# Fitting a nanobody to a staphylococcal eL8-family protein

A phenylalanine sits on a helix near the start of our target, a Staphylococcus protein with a ribosomal protein eL8/eL30/eS12/Gadd45 domain. Its ring shares the binding site with a leucine and several long, positively charged side chains.

Target sequence: MNQQQILNFLGLAMRAGKVKTGESVILAELKKHRLKLVLIASDASDNTKNNLINKCHSYQTPYRIISHRDDLGDALGKSARVNIGITDQGFAKKLMSMIDE

Starting nanobody: QVQLQESGGGVVGPGGSLRLACAFSGRISSNMIMAWFRQTPGEERDFVAAIMLKSDSTSYGDFVEGRFTITRDNAKNTVNLQMNFLKPEDTADYYCAAFNRTESGRNVLYWGQGTQVTVSS

Predicted starting complex, target first:
């Protein structure tokens, strides 16, 4: 799937109110099992990526590493973002399907 | 710059079907996503379905549970929502929406006027 189409769909998810961002917010939502997918910027540091991956494993939440922080931020209409949480299963399943193609 | 007009709402009994249509015109990009949302009084709009104009790829909100199908008719410039096995919980105003990221990176969301669906015994 074209990465631009993935980012465009992520933007729709944000407008639909189904996106959370921010390290502390993501961790809190993971602990409450409210995230259906975590997206991690490919240009995040190895420490950041490994920490997020470990937390996703601990809370049995799927994750994907995609794009870059500036592109992810732009998709949400915000500044650079290294972590993004998807709270809706429909959006999460579609995003994973688009990414895995 | 994008004009959206919904139609097809009405009153139906539980288990019934309705077909909503959204006519769209104006400055349409192949990168646009067309979507349906719904709203009950006092609540925020909830995601129902989306179709990506470039690929015809579709997505649905969890509550749809396979009961609704979004399609598009290129000849009529419409996006349709076939709703089957309707429940009283599906009673809402249904809105057509168009979403695009502009070349400047801005996210733009256009809304139609809405069409009422009432599911009652």
């Amino acid at each position: 799937m074209n990465q631009q189409q993935i980012l465009n769909f992520l933007g729709l998810a944000m407008r639909a109110g189904k996106v959370k961002t921010g390290e502390s917010v993501i961790l809190a939502e993971l602990k409450k099992h409210r995230l259906k997918l975590v997206l991690i910027a490919s240009d995040a540091s190895d420490n950041t990526k490994n920490n997020l991956i470990n937390k996703c494993h601990s809370y049995q939440t799927p994750y994907r590493i995609i794009s870059h922080r500036d592109d992810l931020g732009d998709a949400l209409g915000k500044s650079a973002r290294v972590n993004i949480g998807i709270t809706d299963q429909g959006f999460a399943k579609k995003l994973m399907s688009m990414i895995d193609e | 710059q994008v004009q959206l007009q919904e139609s097809g709402g009405g009153v139906v009994g539980p288990g019934g079907s309705l077909r909503l249509a959204c006519a769209f015109s104006g400055r349409i990009s192949s990168n646009m996503i067309m979507a349906w949302f719904r709203q009950t009084p006092g609540e925020e709009r909830d995601f129902v379905a989306a179709i990506m104009l470039k690929s015809d790829s579709t997505s649905y909100g969890d509550f749809v549970e396979g009961r609704f199908t979004i399609t598009r008719d290129n000849a009529k410039n419409t996006v349709n929502l076939q709703m089957n096995f309707l429940k009283p919980e599906d009673t809402a105003d249904y809105y057509c929406a168009a979403f695009n990221r502009t070349e400047s990176g801005r996210n733009v969301l256009y809304w139609g006027q809405g069409t009422q669906v009432t599911v009652s015994s």

Residues are numbered sequentially along each chain, with no antibody numbering scheme. That phenylalanine is the target's F9, and the binder's I33, M52 and S59 all rest against it at the outset.

Every structure here is computed, and each change's effect is inferred from the predicted interface, with nothing measured. A script picks the changes, and each candidate is built on the current lead, the best design so far.

## 1. I33K, S59G, F99I, N107R

Compared with the starting binder, these changes produce much looser predicted binding. No reliable pose emerges, so only the old contacts offer clues. The binder's I33 and F99 both cover target L12, and burying a lysine or shrinking the ring there could be costly. Neither can be singled out.

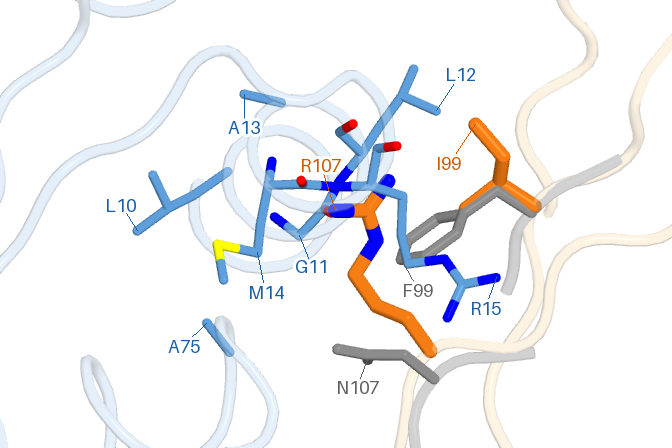
N107R and F99I laid onto the earlier pose near target G11, L12, R15 and A75, with old side chains gray, new ones orange and target residues blue. In every panel, a dashed line is a polar contact in that particular model; the text follows the consensus of the predictions, so the two can differ.

## 2. F99Y, R101K

With F99Y and R101K applied, binding is predicted to be enhanced. In the binder's CDR3 loop, Y99 keeps the phenylalanine's contacts with target N8, G11, L12 and R15. K101 gives up the arginine's packing against target A75 and only grazes D74. These contacts don't explain the gain, but both changes enter the current lead.

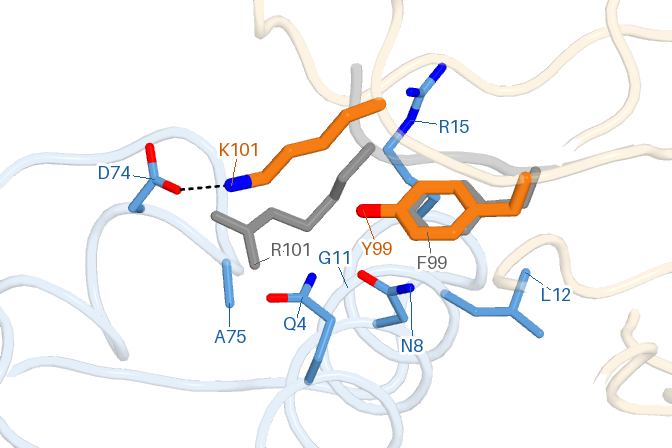
F99Y and R101K beside target N8, G11, L12, R15, D74 and A75.

## 3. S57D, K101R

The S57D, K101R variant is modelled as affinity-lowering. In CDR2, the binder's D57 replaces a hydrogen bond to target K94 with a salt bridge and some packing, while R101 returns to target A75. Both look reasonable, so the contacts leave the loss unexplained. The current lead stays.

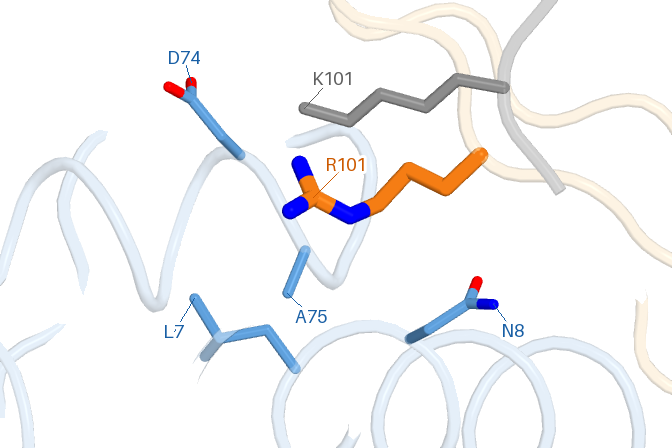
K101R near target L7, N8, D74 and A75.

## 4. M52F, K54R, S55N, N107Q

Against the current lead, this set produces much tighter predicted binding. The binder's F52 meets target Q5, F9 and M98, as the methionine did, but with a broad, rigid ring. N55 gains a hydrogen bond to target Q5, which R54 only brushes. Glutamine is one carbon longer than asparagine, and Q107 turns glancing contacts into packing on target R15 and hydrogen bonds to the backbone of A75 and G77.

The framework adjusts too: binder D62 gains a salt bridge to target K93, and binder R45 bonds to target K18 through a backbone hydrogen bond as D46 loses its salt bridge there. All four changes carry forward and share the credit.

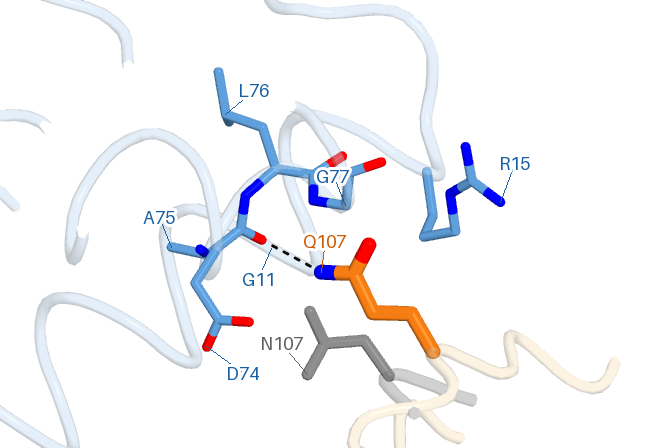
N107Q beside target R15, D74, A75, L76 and G77.

## 5. I33A, T58S, S59A, Y99W

With these four applied, predicted binding is sharply reduced, and no dependable pose is found. Alanine would strip away much of the surface that binder I33 presents to target N8, F9 and L12, while tryptophan may crowd the space Y99 fills. The changes at 58 and 59, next to target K94, could also contribute.

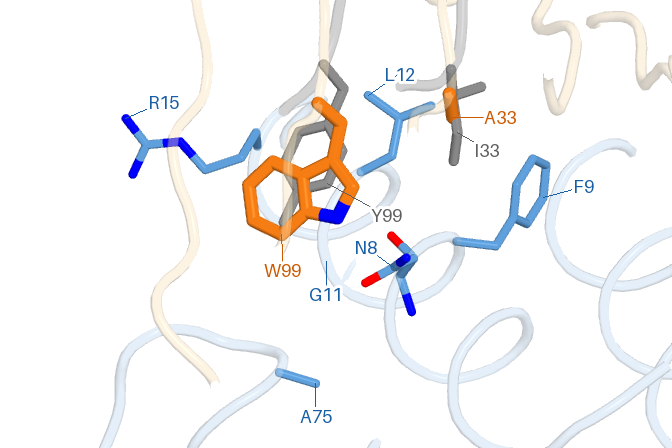
Y99W and I33A near target N8, F9, G11, L12 and R15.

## 6. S57D

On its own, S57D is computed to be affinity-enhancing. The binder's hydrogen bond to target K94 becomes a salt bridge, a natural pairing of carboxylate and lysine. Binder N31 also regains a backbone hydrogen bond to target N8, and S59 settles back onto target F9. D57 joins the current lead. Candidate 3's loss may therefore reflect K101R, although the surrounding sequence has changed since.

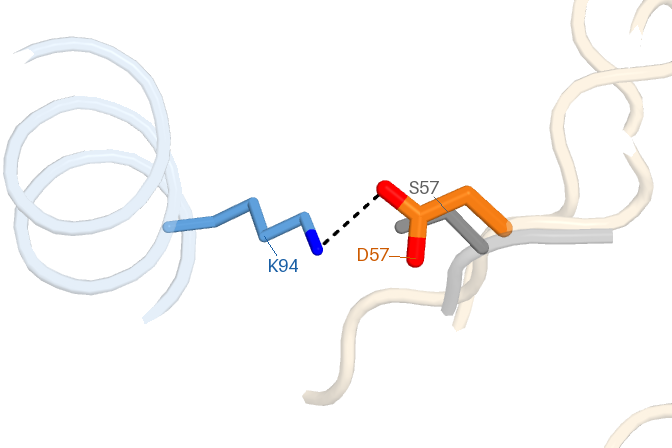
S57D next to target K94.

## 7. R54K, D57F

This pair produces far looser predicted binding than the current lead. The binder's K54 loses the arginine's faint touch on target Q5. F57 lies against target M1, K94 and M98 but cannot form the salt bridge, and N31's bond to target N8 goes too. The added hydrophobic contact apparently fails to cover those losses.

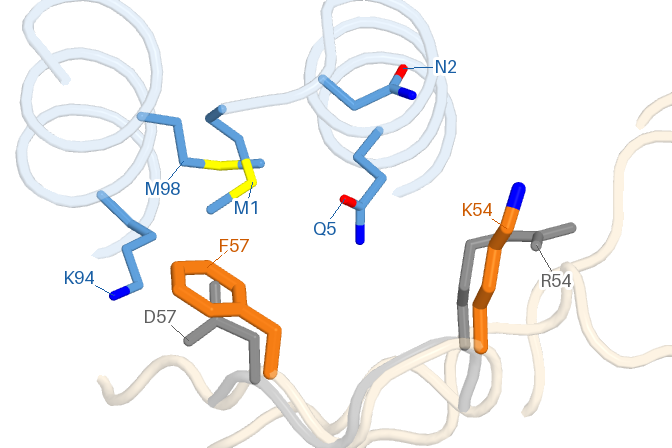
D57F and R54K near target M1, Q5, K94 and M98.

## 8. A35K, T58G, Y99W, L109E

With this group applied, binding is expected to fall steeply, and the complex has no trustworthy pose. Binder A35 lies at the edge of target L12, and L109 covers target L12, R15 and A16, so two charges arrive at a largely nonpolar patch. Tryptophan at 99 again accompanies a large loss, though again with other changes.

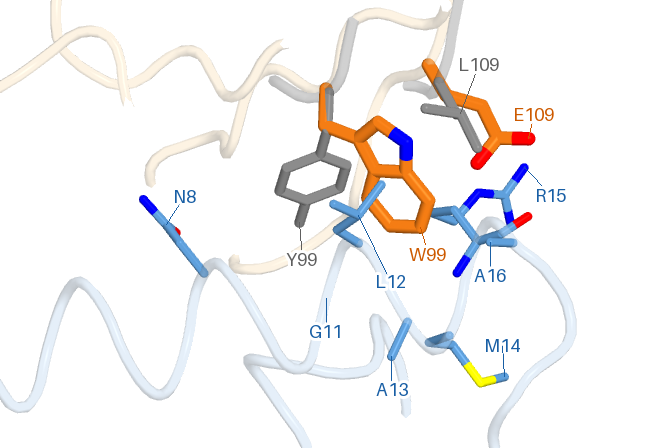
Y99W and L109E laid onto the earlier pose near target N8, G11, L12, R15 and A16.

## 9. F52Y

Variant F52Y is predicted to be strongly affinity-lowering. The binder's Y52 stays against target Q5 and hydrogen-bonds to its backbone, but leaves F9 and M98. Farther off, binder Q107 loses its bond to target G77. The added hydroxyl seems to draw the ring away from its hydrophobic partners, a poor trade for a hydrogen bond.

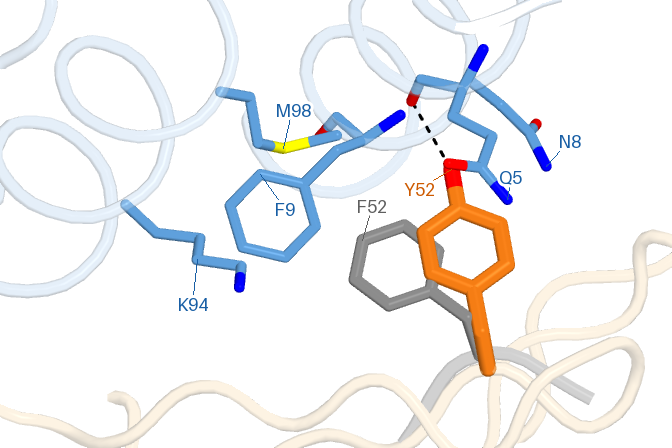
F52Y among target Q5, F9, K94 and M98.

## 10. N31D, S59E

Relative to the current lead, N31D with S59E produces much weaker modelled binding. In CDR1, the binder's D31 loses the backbone hydrogen bond to target N8. E59 still rests on target F9 and K94 but forms no salt bridge with the lysine, and Q107 lets go of target G77. The new charges may pay for shedding water without finding partners.

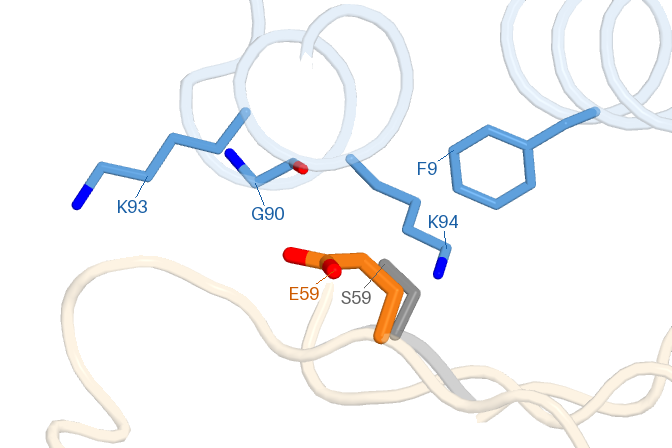
S59E beside target F9, G90, K93 and K94.

## 11. Q107F, L109Y

With Q107F and L109Y applied, predicted binding is greatly reduced. The binder's F107 touches target G11, but a phenyl ring cannot replace the glutamine's hydrogen bonds to the backbone of A75 and G77. Y109 keeps target R15 while losing L12 and A16. Binder I33 also leaves target L12, suggesting that the two rings disturb the wider fit.

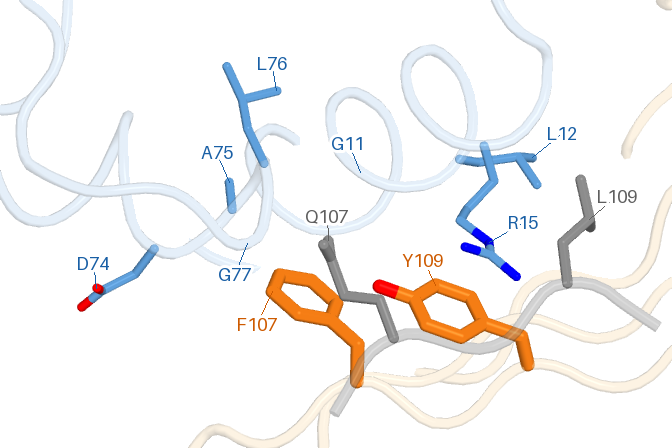
Q107F and L109Y near target G11, L12, R15, A75 and G77.

## 12. D57A, S59F, Y99T, L109Y

This variant is computed to be affinity-lowering, and its pose shifts. The binder's A57 loses the salt bridge to target K94, and the small T99 only skims target N8. In return, F59 spreads over target F9, G90, F91 and K94, while Y109 holds R15 and bonds to the backbone of G11. Those contacts may soften the loss, but the shift makes individual effects hard to separate.

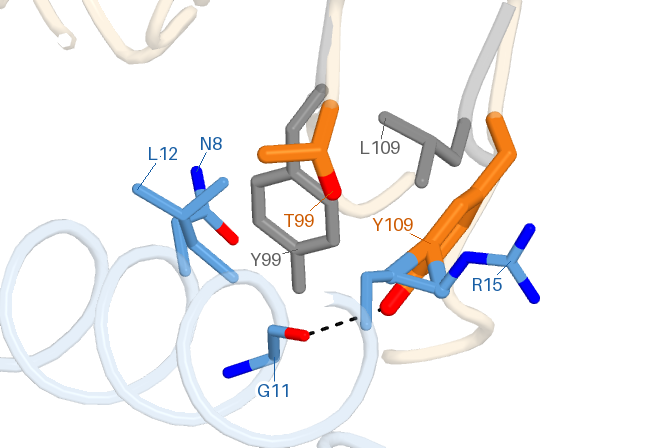
L109Y and Y99T near target N8, G11, L12 and R15, with the old binder laid onto the new pose.

## 13. F52L

F52L produces much looser predicted binding than the current lead. The binder's leucine still reaches target F9, but no longer Q5 or M98, and contacts with target R15, K18 and G90 slip elsewhere. Hydrophobicity alone seems insufficient. Position 52 apparently needs to span all three partners, as phenylalanine and the original methionine do.

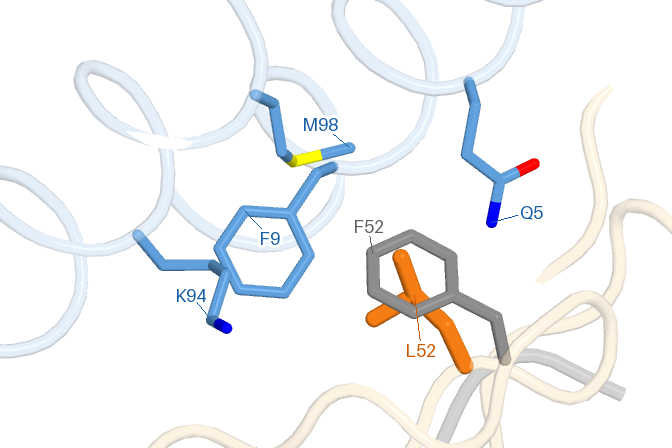
F52L among target Q5, F9, K94 and M98.

## 14. N31S, D57P, S59G, Y99R

With these changes applied, binding is expected to be heavily reduced, and no convincing pose remains. Proline removes the binder's charge opposite target K94 and, together with glycine at 59, may reshape CDR2. Arginine at 99 would put a positive charge near target R15. Any of these could contribute.

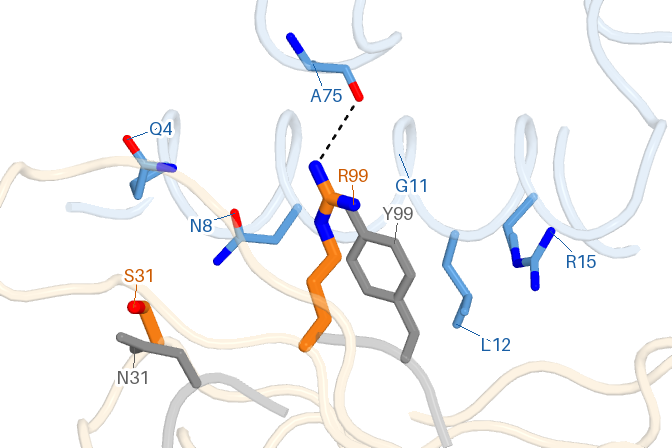
Y99R and N31S near target Q4, N8, G11, L12 and R15.

## 15. N31S, F52V, Y99M, K101L

This combination is modelled as strongly affinity-lowering, with a shifted pose. The binder's S31 preserves the backbone hydrogen bond to target N8. However, V52 loses target F9 and M98, and M99 keeps only L12 and R15. L101 moves to target Q4 and N8, dropping the hydrogen bond that K101 makes to the backbone of D74 in the current lead. Losing both rings is a plausible cause.

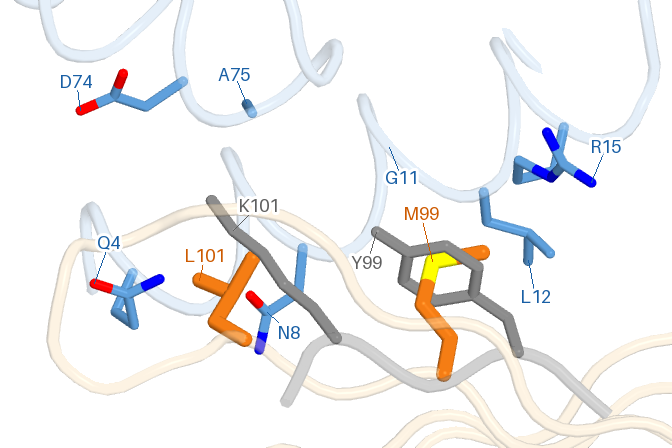
Y99M and K101L near target Q4, N8, L12, R15 and D74.

## 16. R54K

R54K produces roughly equivalent predicted binding, and the current lead stays. The binder's arginine only brushes target Q5, and lysine keeps the charge without a lasting contact, so little is at stake. This also points to D57F as the likely source of candidate 7's large loss.

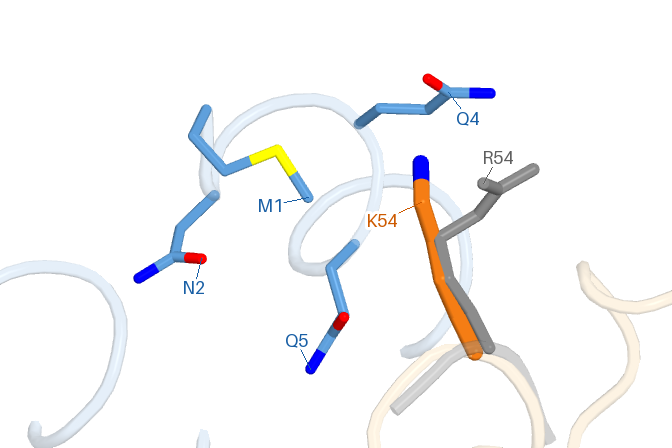
R54K near target M1, N2, Q4 and Q5.

## 17. I33V, A50P, D57L, L109F

With this set applied, predicted binding drops sharply. The binder's F109 retains target L12, R15 and A16, but the shorter V33 loses F9 and only grazes N8 and L12. P50 presses against target F9 and K94, while L57, T58 and S59 all lose their hold on that lysine. The damage seems to lie around CDR1 and CDR2.

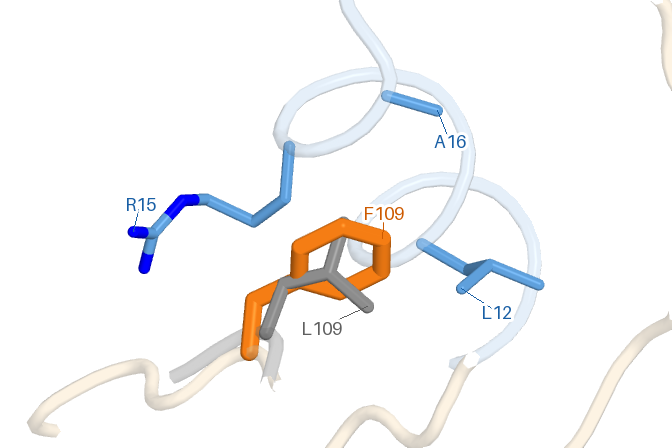
L109F against target L12, R15 and A16.

## 18. Y99T, K101R

The Y99T, K101R variant is predicted to be affinity-lowering. The binder's T99 hydrogen-bonds to target N8 and touches L12, but gives up G11 and R15. R101 leaves target D74 to bond with Q4 and lie against L7 and N8. Binder I33 also loses target L12. The new hydrogen bonds apparently fall short of replacing the ring's coverage.

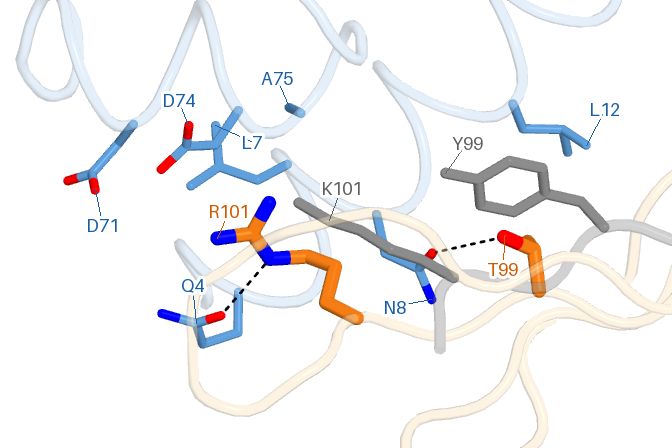
Y99T and K101R near target Q4, L7, N8, L12 and D74.

## The resulting design

Candidate 6 is the best overall, carrying M52F, K54R, S55N, S57D, F99Y, R101K and N107Q. Its interface is modelled with confidence, and its predicted binding is far stronger than the starting nanobody's.

Final sequence: QVQLQESGGGVVGPGGSLRLACAFSGRISSNMIMAWFRQTPGEERDFVAAIFLRNDDTSYGDFVEGRFTITRDNAKNTVNLQMNFLKPEDTADYYCAAYNKTESGRQVLYWGQGTQVTVSS

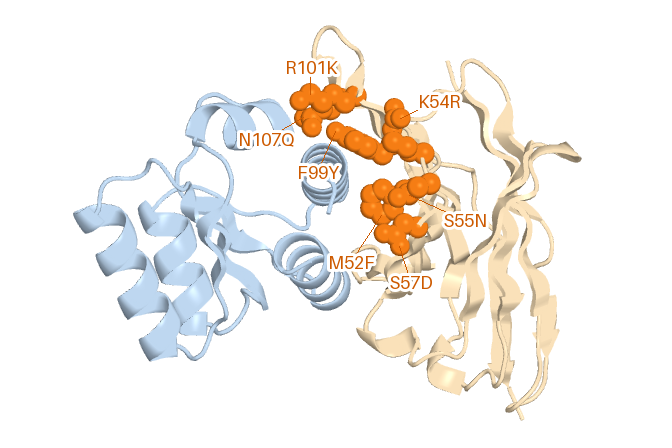
The final complex, with the target pale blue, the binder pale orange and side chains that differ from the start as orange spheres.

## What this target wants from a binder

The predictions favor close nonpolar coverage of the target helix bearing F9, L12 and R15. Binder position 52 does best in designs with phenylalanine, spanning target Q5, F9 and M98. Tyrosine at 99 covers target N8, G11, L12 and R15, flanked by isoleucine at 33 and leucine at 109, though those three preferences rest on combined changes. Framework F37 and F47 extend the coverage to target A16, G90 and F91.

Around that core, the predictions favor polar groups with definite partners. The clearest is aspartate at binder position 57, facing target K94. Glutamine at 107 and lysine at 101 reach the target backbone at A75, G77 and D74, and framework D62 pairs with target K93. Position 54 accepts either arginine or lysine.

The modelled results argue against a hydroxyl or a short side chain at 52, and against giving up the charge at 57. More tentatively, they discourage new charges near target F9 and L12, and side chains much smaller or larger than tyrosine at 99. An extra hydrogen bond is unlikely to help if it costs the packing on that helix.